# Fitting a nanobody to PRTRC system protein C

Picture a phenylalanine on a short helix, with a tyrosine beside it and strands and loops nearby. This is our site on PRTRC system protein C from Mucilaginibacter.

The target sequence: MKVNILKRVFLHKENGQDIRLTDPNEAFTIADVQHFYAGTYPVLTNAKIIGPDIRDDEMQYRFESTMGTKG

Our starting nanobody: QVQLQESGGGLVQAGGSLRLSCAASGTIGSLYIMGWYRQAPGKERELVASIDSNGYTSYADSVKGRFTISRDNAKNTVYLQMNSLKPEDTAVYYCAVDDFVVDRDSYKNTYWGQGTQVTVSS

Every structure here is computed, and every verdict on binding is drawn from those models, with nothing measured. We number the nanobody sequentially along its chain, and replacements are always in this binder. It begins without a reliable pose on the target.

## Asp103 to Glu

We first change Asp103 to Glu in CDR3 and get a better predicted binder, which becomes the current lead. A pose now emerges, with the longer acid just brushing target Ile19 and Arg20. So faint a contact hardly explains the gain.

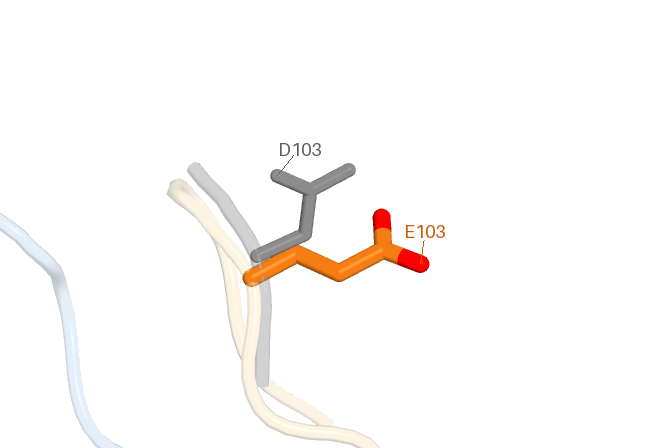
Asp103 to Glu, with the old side chain gray and the new orange; target residues, blue in close-ups, are too distant to appear here. The close-ups each come from a single predicted structure, whose polar contacts are dashed; the text counts only contacts that most of the models share.

## Ile33 to Ser

Changing Ile33 to Ser in CDR1 makes a far poorer predicted binder. Isoleucine rests against target Pro24, Phe28 and Phe36, while serine leaves no dependable pose. These rings probably need a larger, nonpolar partner.

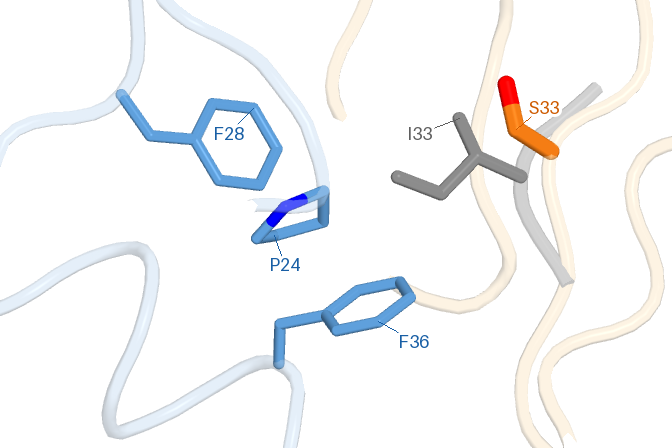
Ile33 to Ser beside target Pro24, Phe28 and Phe36.

## Ile33 to Leu, Tyr56 to His, Ser58 to Tyr

Together, Ile33 to Leu, Tyr56 to His and Ser58 to Tyr give a far better predicted binder, and all carry forward. Leucine keeps isoleucine's partners. In CDR2, position 56 goes from grazing target Asp32 to packing and hydrogen bonding with target His35. Position 58, previously without steady contact, now meets target Phe28 and Asp32. The broader CDR2 contact may help, but we cannot divide the credit.

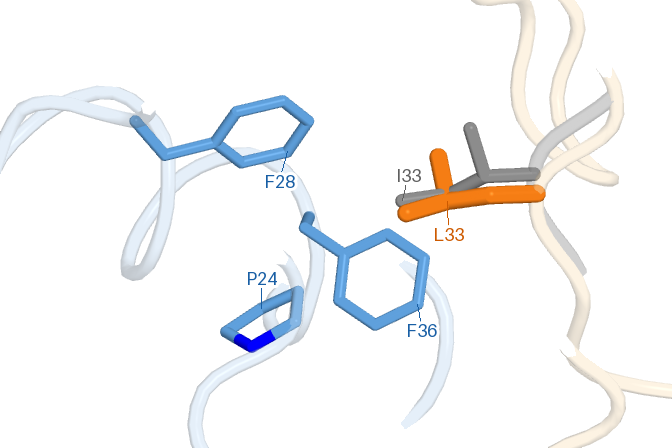
Ile33 to Leu among target Pro24, Phe28 and Phe36.

## Leu31 to Ile

With Leu31 to Ile in CDR1, we have a far poorer predicted binder. Leucine lies against target Phe36 and Tyr37, yet its isomer yields no reliable pose. Shape seems to matter here as well as hydrophobicity.

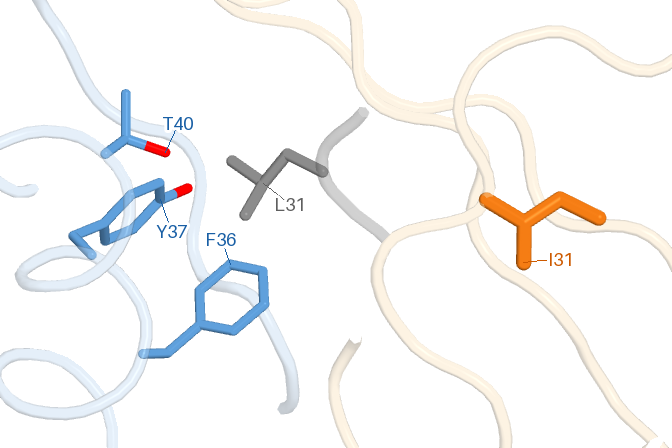
Leu31 to Ile, laid onto the earlier pose, near target Phe36, Tyr37 and Thr40.

## Tyr58 to Phe, Val102 to Ile

This round pairs Tyr58 to Phe with Val102 to Ile, and the result is a better predicted binder, now the current lead. Position 58 keeps target Phe28 and trades Asp32 for Ala27. In CDR3, valine reaches only target Tyr41, whereas isoleucine also reaches Leu21 and Tyr37. The extra carbon plausibly fills a hydrophobic patch, though neither replacement is tested alone.

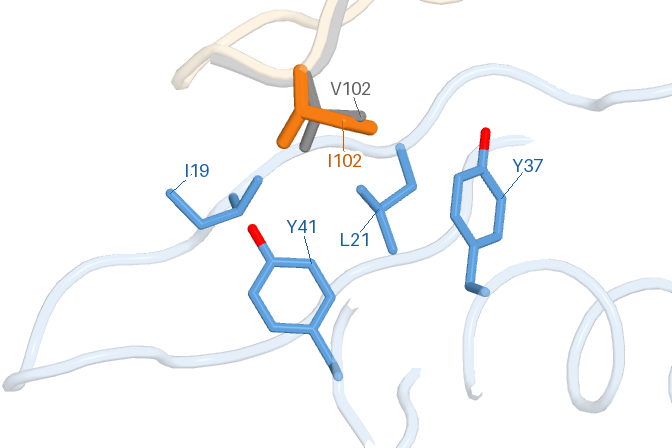
Val102 to Ile with target Ile19, Leu21, Tyr37 and Tyr41.

## Ser106 to Gly

Ser106 to Gly, in CDR3, leaves a far poorer predicted binder. Serine hydrogen bonds to the backbone of target Arg20 through both its own backbone and its hydroxyl. Glycine keeps only the backbone bond, and binder Ile102 loses target Leu21. The hydroxyl may hold the loop against this strand.

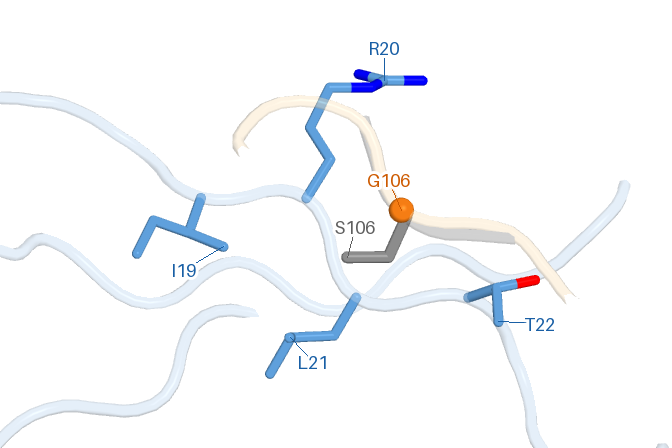
Ser106 to Gly along target Ile19, Arg20, Leu21 and Thr22.

## Leu31 to Phe, Arg104 to Gly, Lys108 to Leu

Combining Leu31 to Phe, Arg104 to Gly and Lys108 to Leu produces a far poorer predicted binder, with no trustworthy pose. In the current lead, besides leucine's aromatic packing, Arg104 hydrogen bonds to target Gln17 and pairs backbones with Arg20, while Lys108 bonds to the backbone of target Pro24. Losing these polar CDR3 side chains may contribute.

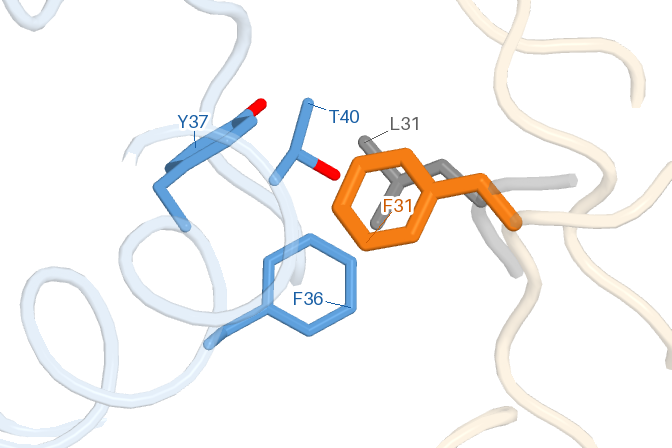
Leu31 to Phe near target Phe36, Tyr37 and Thr40.

## Phe58 to Tyr, Asp105 to Gly, Ser106 to Gly

Next come Phe58 to Tyr, Asp105 to Gly and Ser106 to Gly: a far poorer predicted binder. Tyrosine swaps target Ala27 for Asp32. Position 105 gives up its salt bridge to target Arg20, and the backbone bond at 106 moves from Arg20 to Thr22. The glycines probably loosen CDR3, as the replacement at 106 is costly even alone.

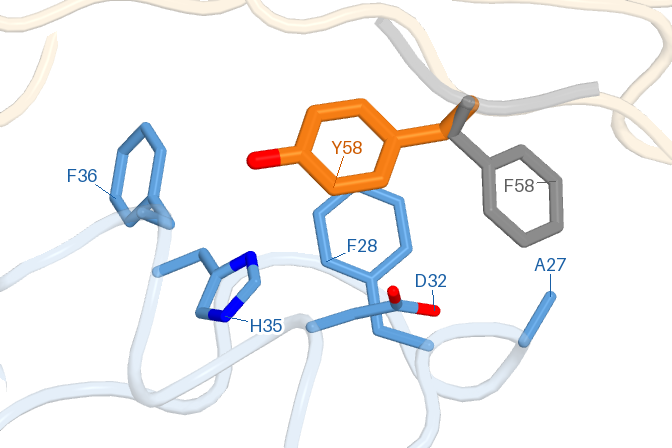
Phe58 to Tyr beside target Ala27, Phe28, Asp32, His35 and Phe36.

## Leu33 to Ile, Asn54 to Asp, His56 to Tyr

After Leu33 to Ile, Asn54 to Asp and His56 to Tyr, the design is a comparable predicted binder, and the current lead stays. Isoleucine keeps target Phe28 and Phe36 but misses Pro24. Position 54 remains marginal near target Gly39, and tyrosine meets target His35 as histidine does. Similar shapes seem to do similar jobs.

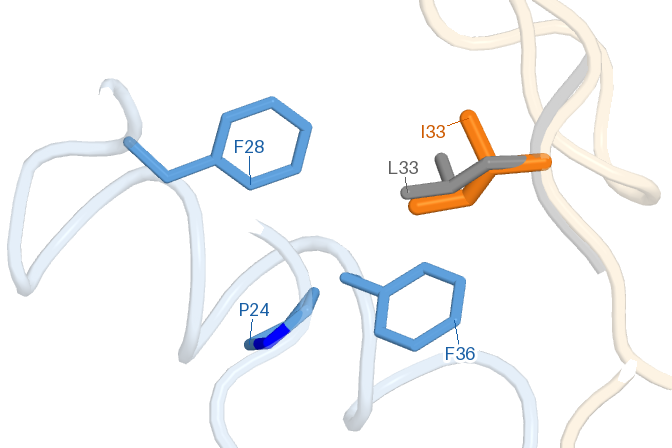
Leu33 to Ile with target Pro24, Phe28 and Phe36.

## Met34 to Arg, Asp105 to Gly, Ser106 to Gly

Take Met34 to Arg with Asp105 to Gly and Ser106 to Gly, and we get a far poorer predicted binder. Neither CDR1 residue at 34 makes steady target contact. The salt bridge and backbone pairing with target Arg20 disappear again, which points toward the glycines without clearing the arginine.

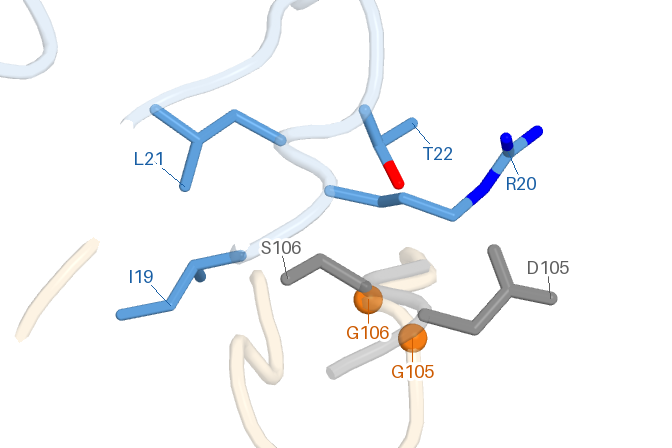
Ser106 to Gly and Asp105 to Gly along target Ile19, Arg20, Leu21 and Thr22.

## Asp52 to Ser, Phe58 to Tyr, Tyr107 to His

Asp52 to Ser, Phe58 to Tyr and Tyr107 to His add up to a far poorer predicted binder. The pose shifts: position 52 leaves target Phe36 to bond with target Asp53, position 58 moves to target Met1 and Ile54, and position 107 loses its light touch on target Thr22. Tyr58 suits the original pose in earlier rounds, so suspicion falls on the other replacements.

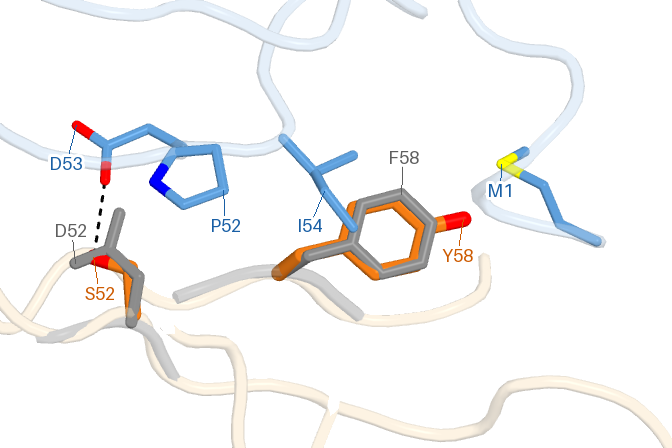
Phe58 to Tyr and Asp52 to Ser, with the old binder laid onto the new pose, near target Met1, Pro52, Asp53 and Ile54.

## Leu31 to Phe

On its own, Leu31 to Phe is a poorer predicted binder. The ring keeps target Phe36 and Tyr37 and adds Thr40, while target Ala27 passes from binder Phe58 to Leu47. The extra bulk may disturb the fit.

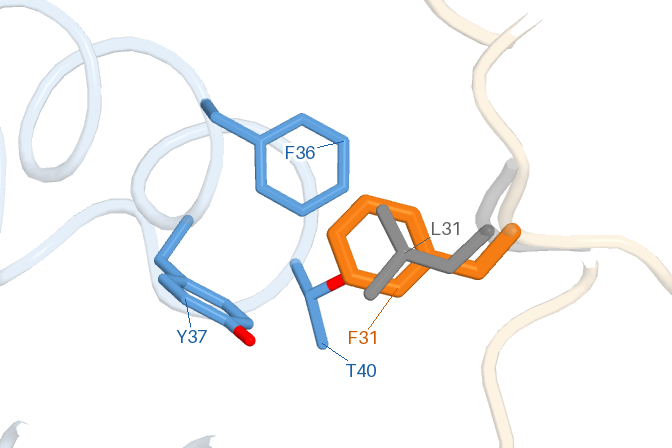
Leu31 to Phe against target Phe36, Tyr37 and Thr40.

## Ile102 to Phe

Changing Ile102 to Phe yields a far poorer predicted binder. The ring retains target Tyr37 and Tyr41 but trades Leu21 for Thr40. Around target Arg20, the salt bridge and the bonds from binder Arg104 and the Ser106 hydroxyl vanish. New hydrogen bonds form, but apparently cannot compensate.

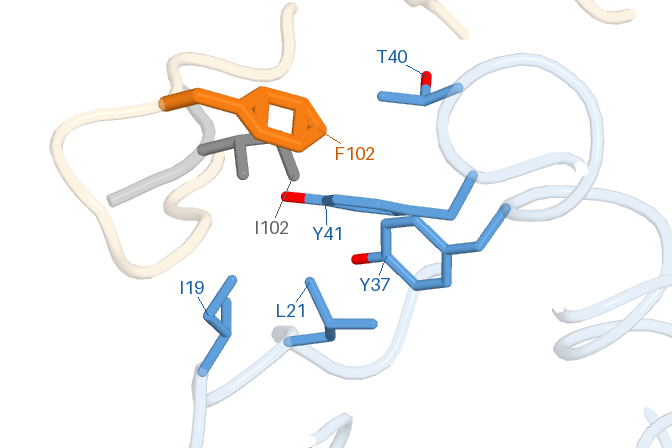
Ile102 to Phe among target Ile19, Leu21, Tyr37, Thr40 and Tyr41.

## Leu33 to Val, Phe100 to Thr, Ile102 to Trp

A round of Leu33 to Val, Phe100 to Thr and Ile102 to Trp gives a far poorer predicted binder. Valine loses target Pro24 and Phe36, and threonine in CDR3 loses target Thr22 and Pro24. Tryptophan adds target Thr40, but the Arg20 salt bridge breaks. Shrinking some side chains while enlarging another probably unsettles the interface.

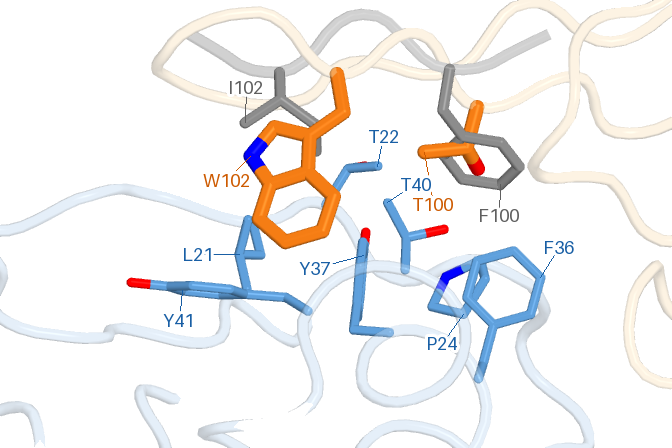
Ile102 to Trp and Phe100 to Thr with target Leu21, Thr22, Pro24, Phe36, Tyr37, Thr40 and Tyr41.

## Ser50 to Gly, Phe100 to Ile

From Ser50 to Gly and Phe100 to Ile we get a far poorer predicted binder. Glycine drops a faint CDR2 contact with target Phe28, and isoleucine keeps phenylalanine's partners, target Thr22, Pro24 and Phe36. That explains little, although binder Ile102 slipping from target Leu21 and Arg104 from Arg20 suggests a displaced CDR3.

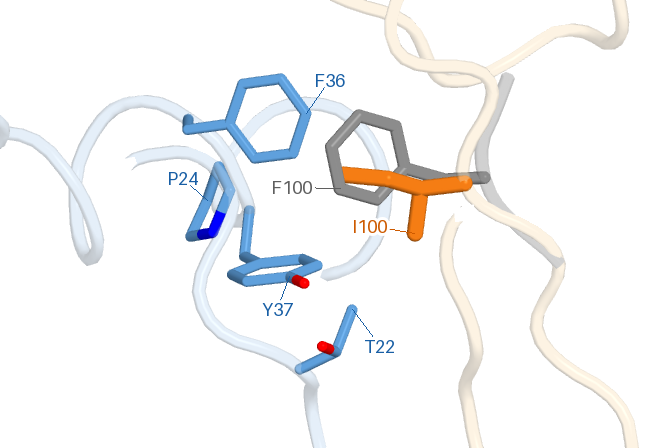
Phe100 to Ile beside target Thr22, Pro24, Phe36 and Tyr37.

## Ser106 to Tyr

Ser106 to Tyr makes a far poorer predicted binder. Backbone pairing with target Arg20 survives, but serine's hydroxyl bond is gone. The ring takes over target Leu21, Tyr37 and Tyr41 from binder Ile102, so the side chains appear to compete for one patch.

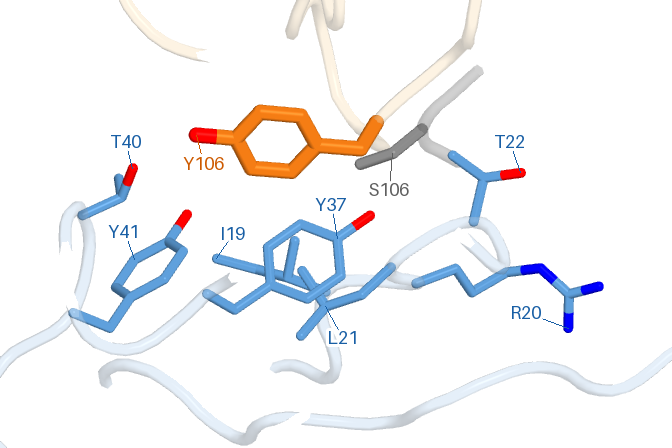
Ser106 to Tyr near target Ile19, Arg20, Leu21, Thr22, Tyr37, Thr40 and Tyr41.

## Ser106 to Ala

With Ser106 to Ala, the design is a poorer predicted binder. Alanine pairs backbones with target Arg20 and Thr22 and takes Leu21 and Tyr37 from binder Ile102. Like glycine and tyrosine, it cannot make serine's side-chain bond, a likely shared weakness.

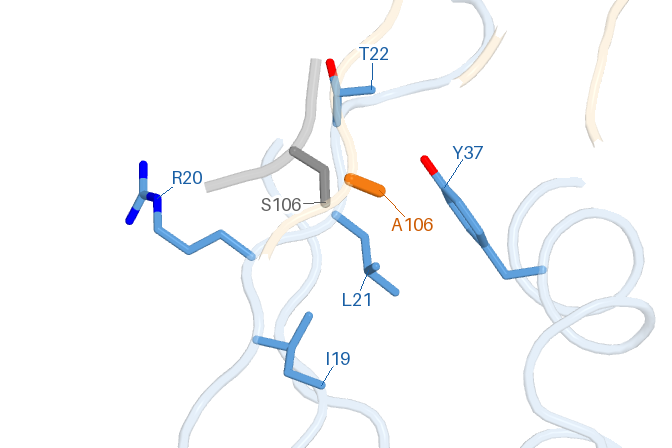
Ser106 to Ala with target Ile19, Arg20, Leu21, Thr22 and Tyr37.

## Asp52 to Tyr, Ile102 to Leu, Asp105 to Asn

Asp52 to Tyr, Ile102 to Leu and Asp105 to Asn together make a far poorer predicted binder, without a convincing pose. They add bulk beside target Phe36, reshape the partner of target Leu21 and remove the charge facing target Arg20. Any could be responsible.

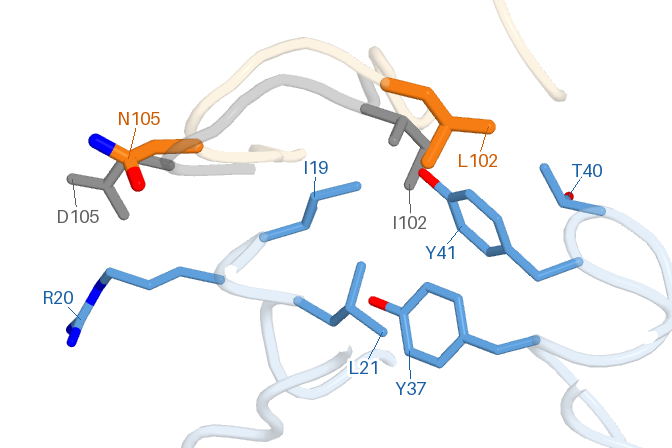
Ile102 to Leu and Asp105 to Asn near target Ile19, Arg20, Leu21, Tyr37, Thr40 and Tyr41.

## Phe58 to Lys

Phe58 to Lys gives about as good a predicted binder, and the current lead stands. Lysine still lies against target Phe28 and forms a salt bridge with Asp32, while binder Leu47 picks up target Ala27. Its long chain and charge may together make up for the ring.

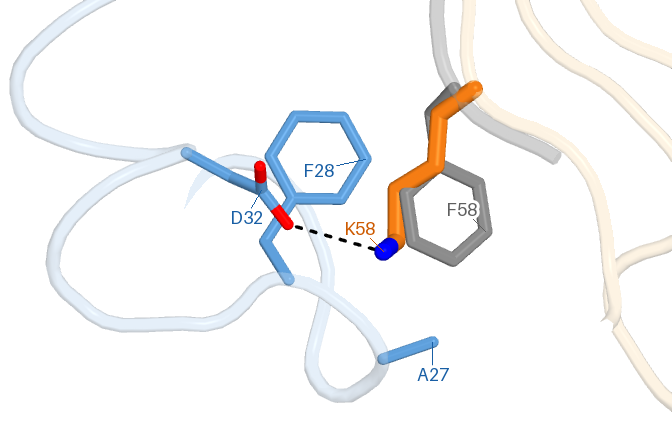
Phe58 to Lys beside target Ala27, Phe28 and Asp32.

## What this target wants

Our best design comes from the fifth round. It carries Leu33, His56, Phe58, Ile102 and Glu103, and is a far better predicted binder than the start, with a confidently modelled interface.

Its sequence: QVQLQESGGGLVQAGGSLRLSCAASGTIGSLYLMGWYRQAPGKERELVASIDSNGHTFYADSVKGRFTISRDNAKNTVYLQMNSLKPEDTAVYYCAVDDFVIERDSYKNTYWGQGTQVTVSS

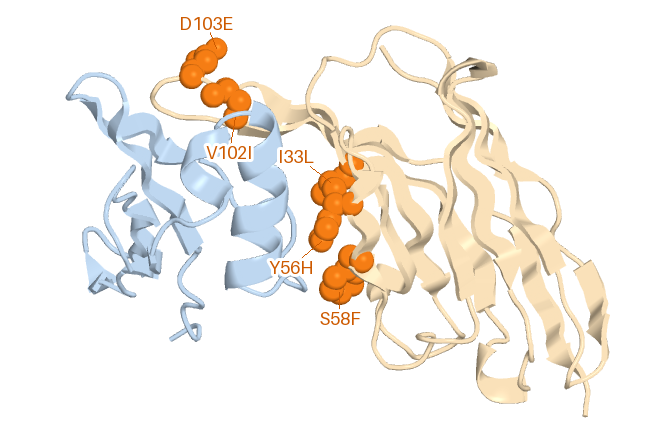
The final complex, target pale blue and binder pale orange, with side chains that differ from the start as orange spheres.

The predictions favor closely fitted hydrophobic side chains around target Phe36 and its neighbors: leucine at binder position 31, leucine or isoleucine at 33, phenylalanine at 100 and isoleucine at 102. They also favor polar CDR3 residues along the target's Arg20 strand, most clearly Ser106, with Arg104 and the salt-bridging Asp105 supported less directly. Binder Asp52, Lys108 and the framework's Tyr37 and Leu47 add further contacts.

There seems to be more freedom at binder position 56, where histidine or tyrosine meets target His35, and at 58, where an aromatic ring or lysine covers target Phe28. The models argue against serine at 33, isoleucine or phenylalanine at 31, large rings at 102, and glycine, alanine or tyrosine at 106. Above all, they favor packing that leaves CDR3's hydrogen bonds to target Arg20 intact.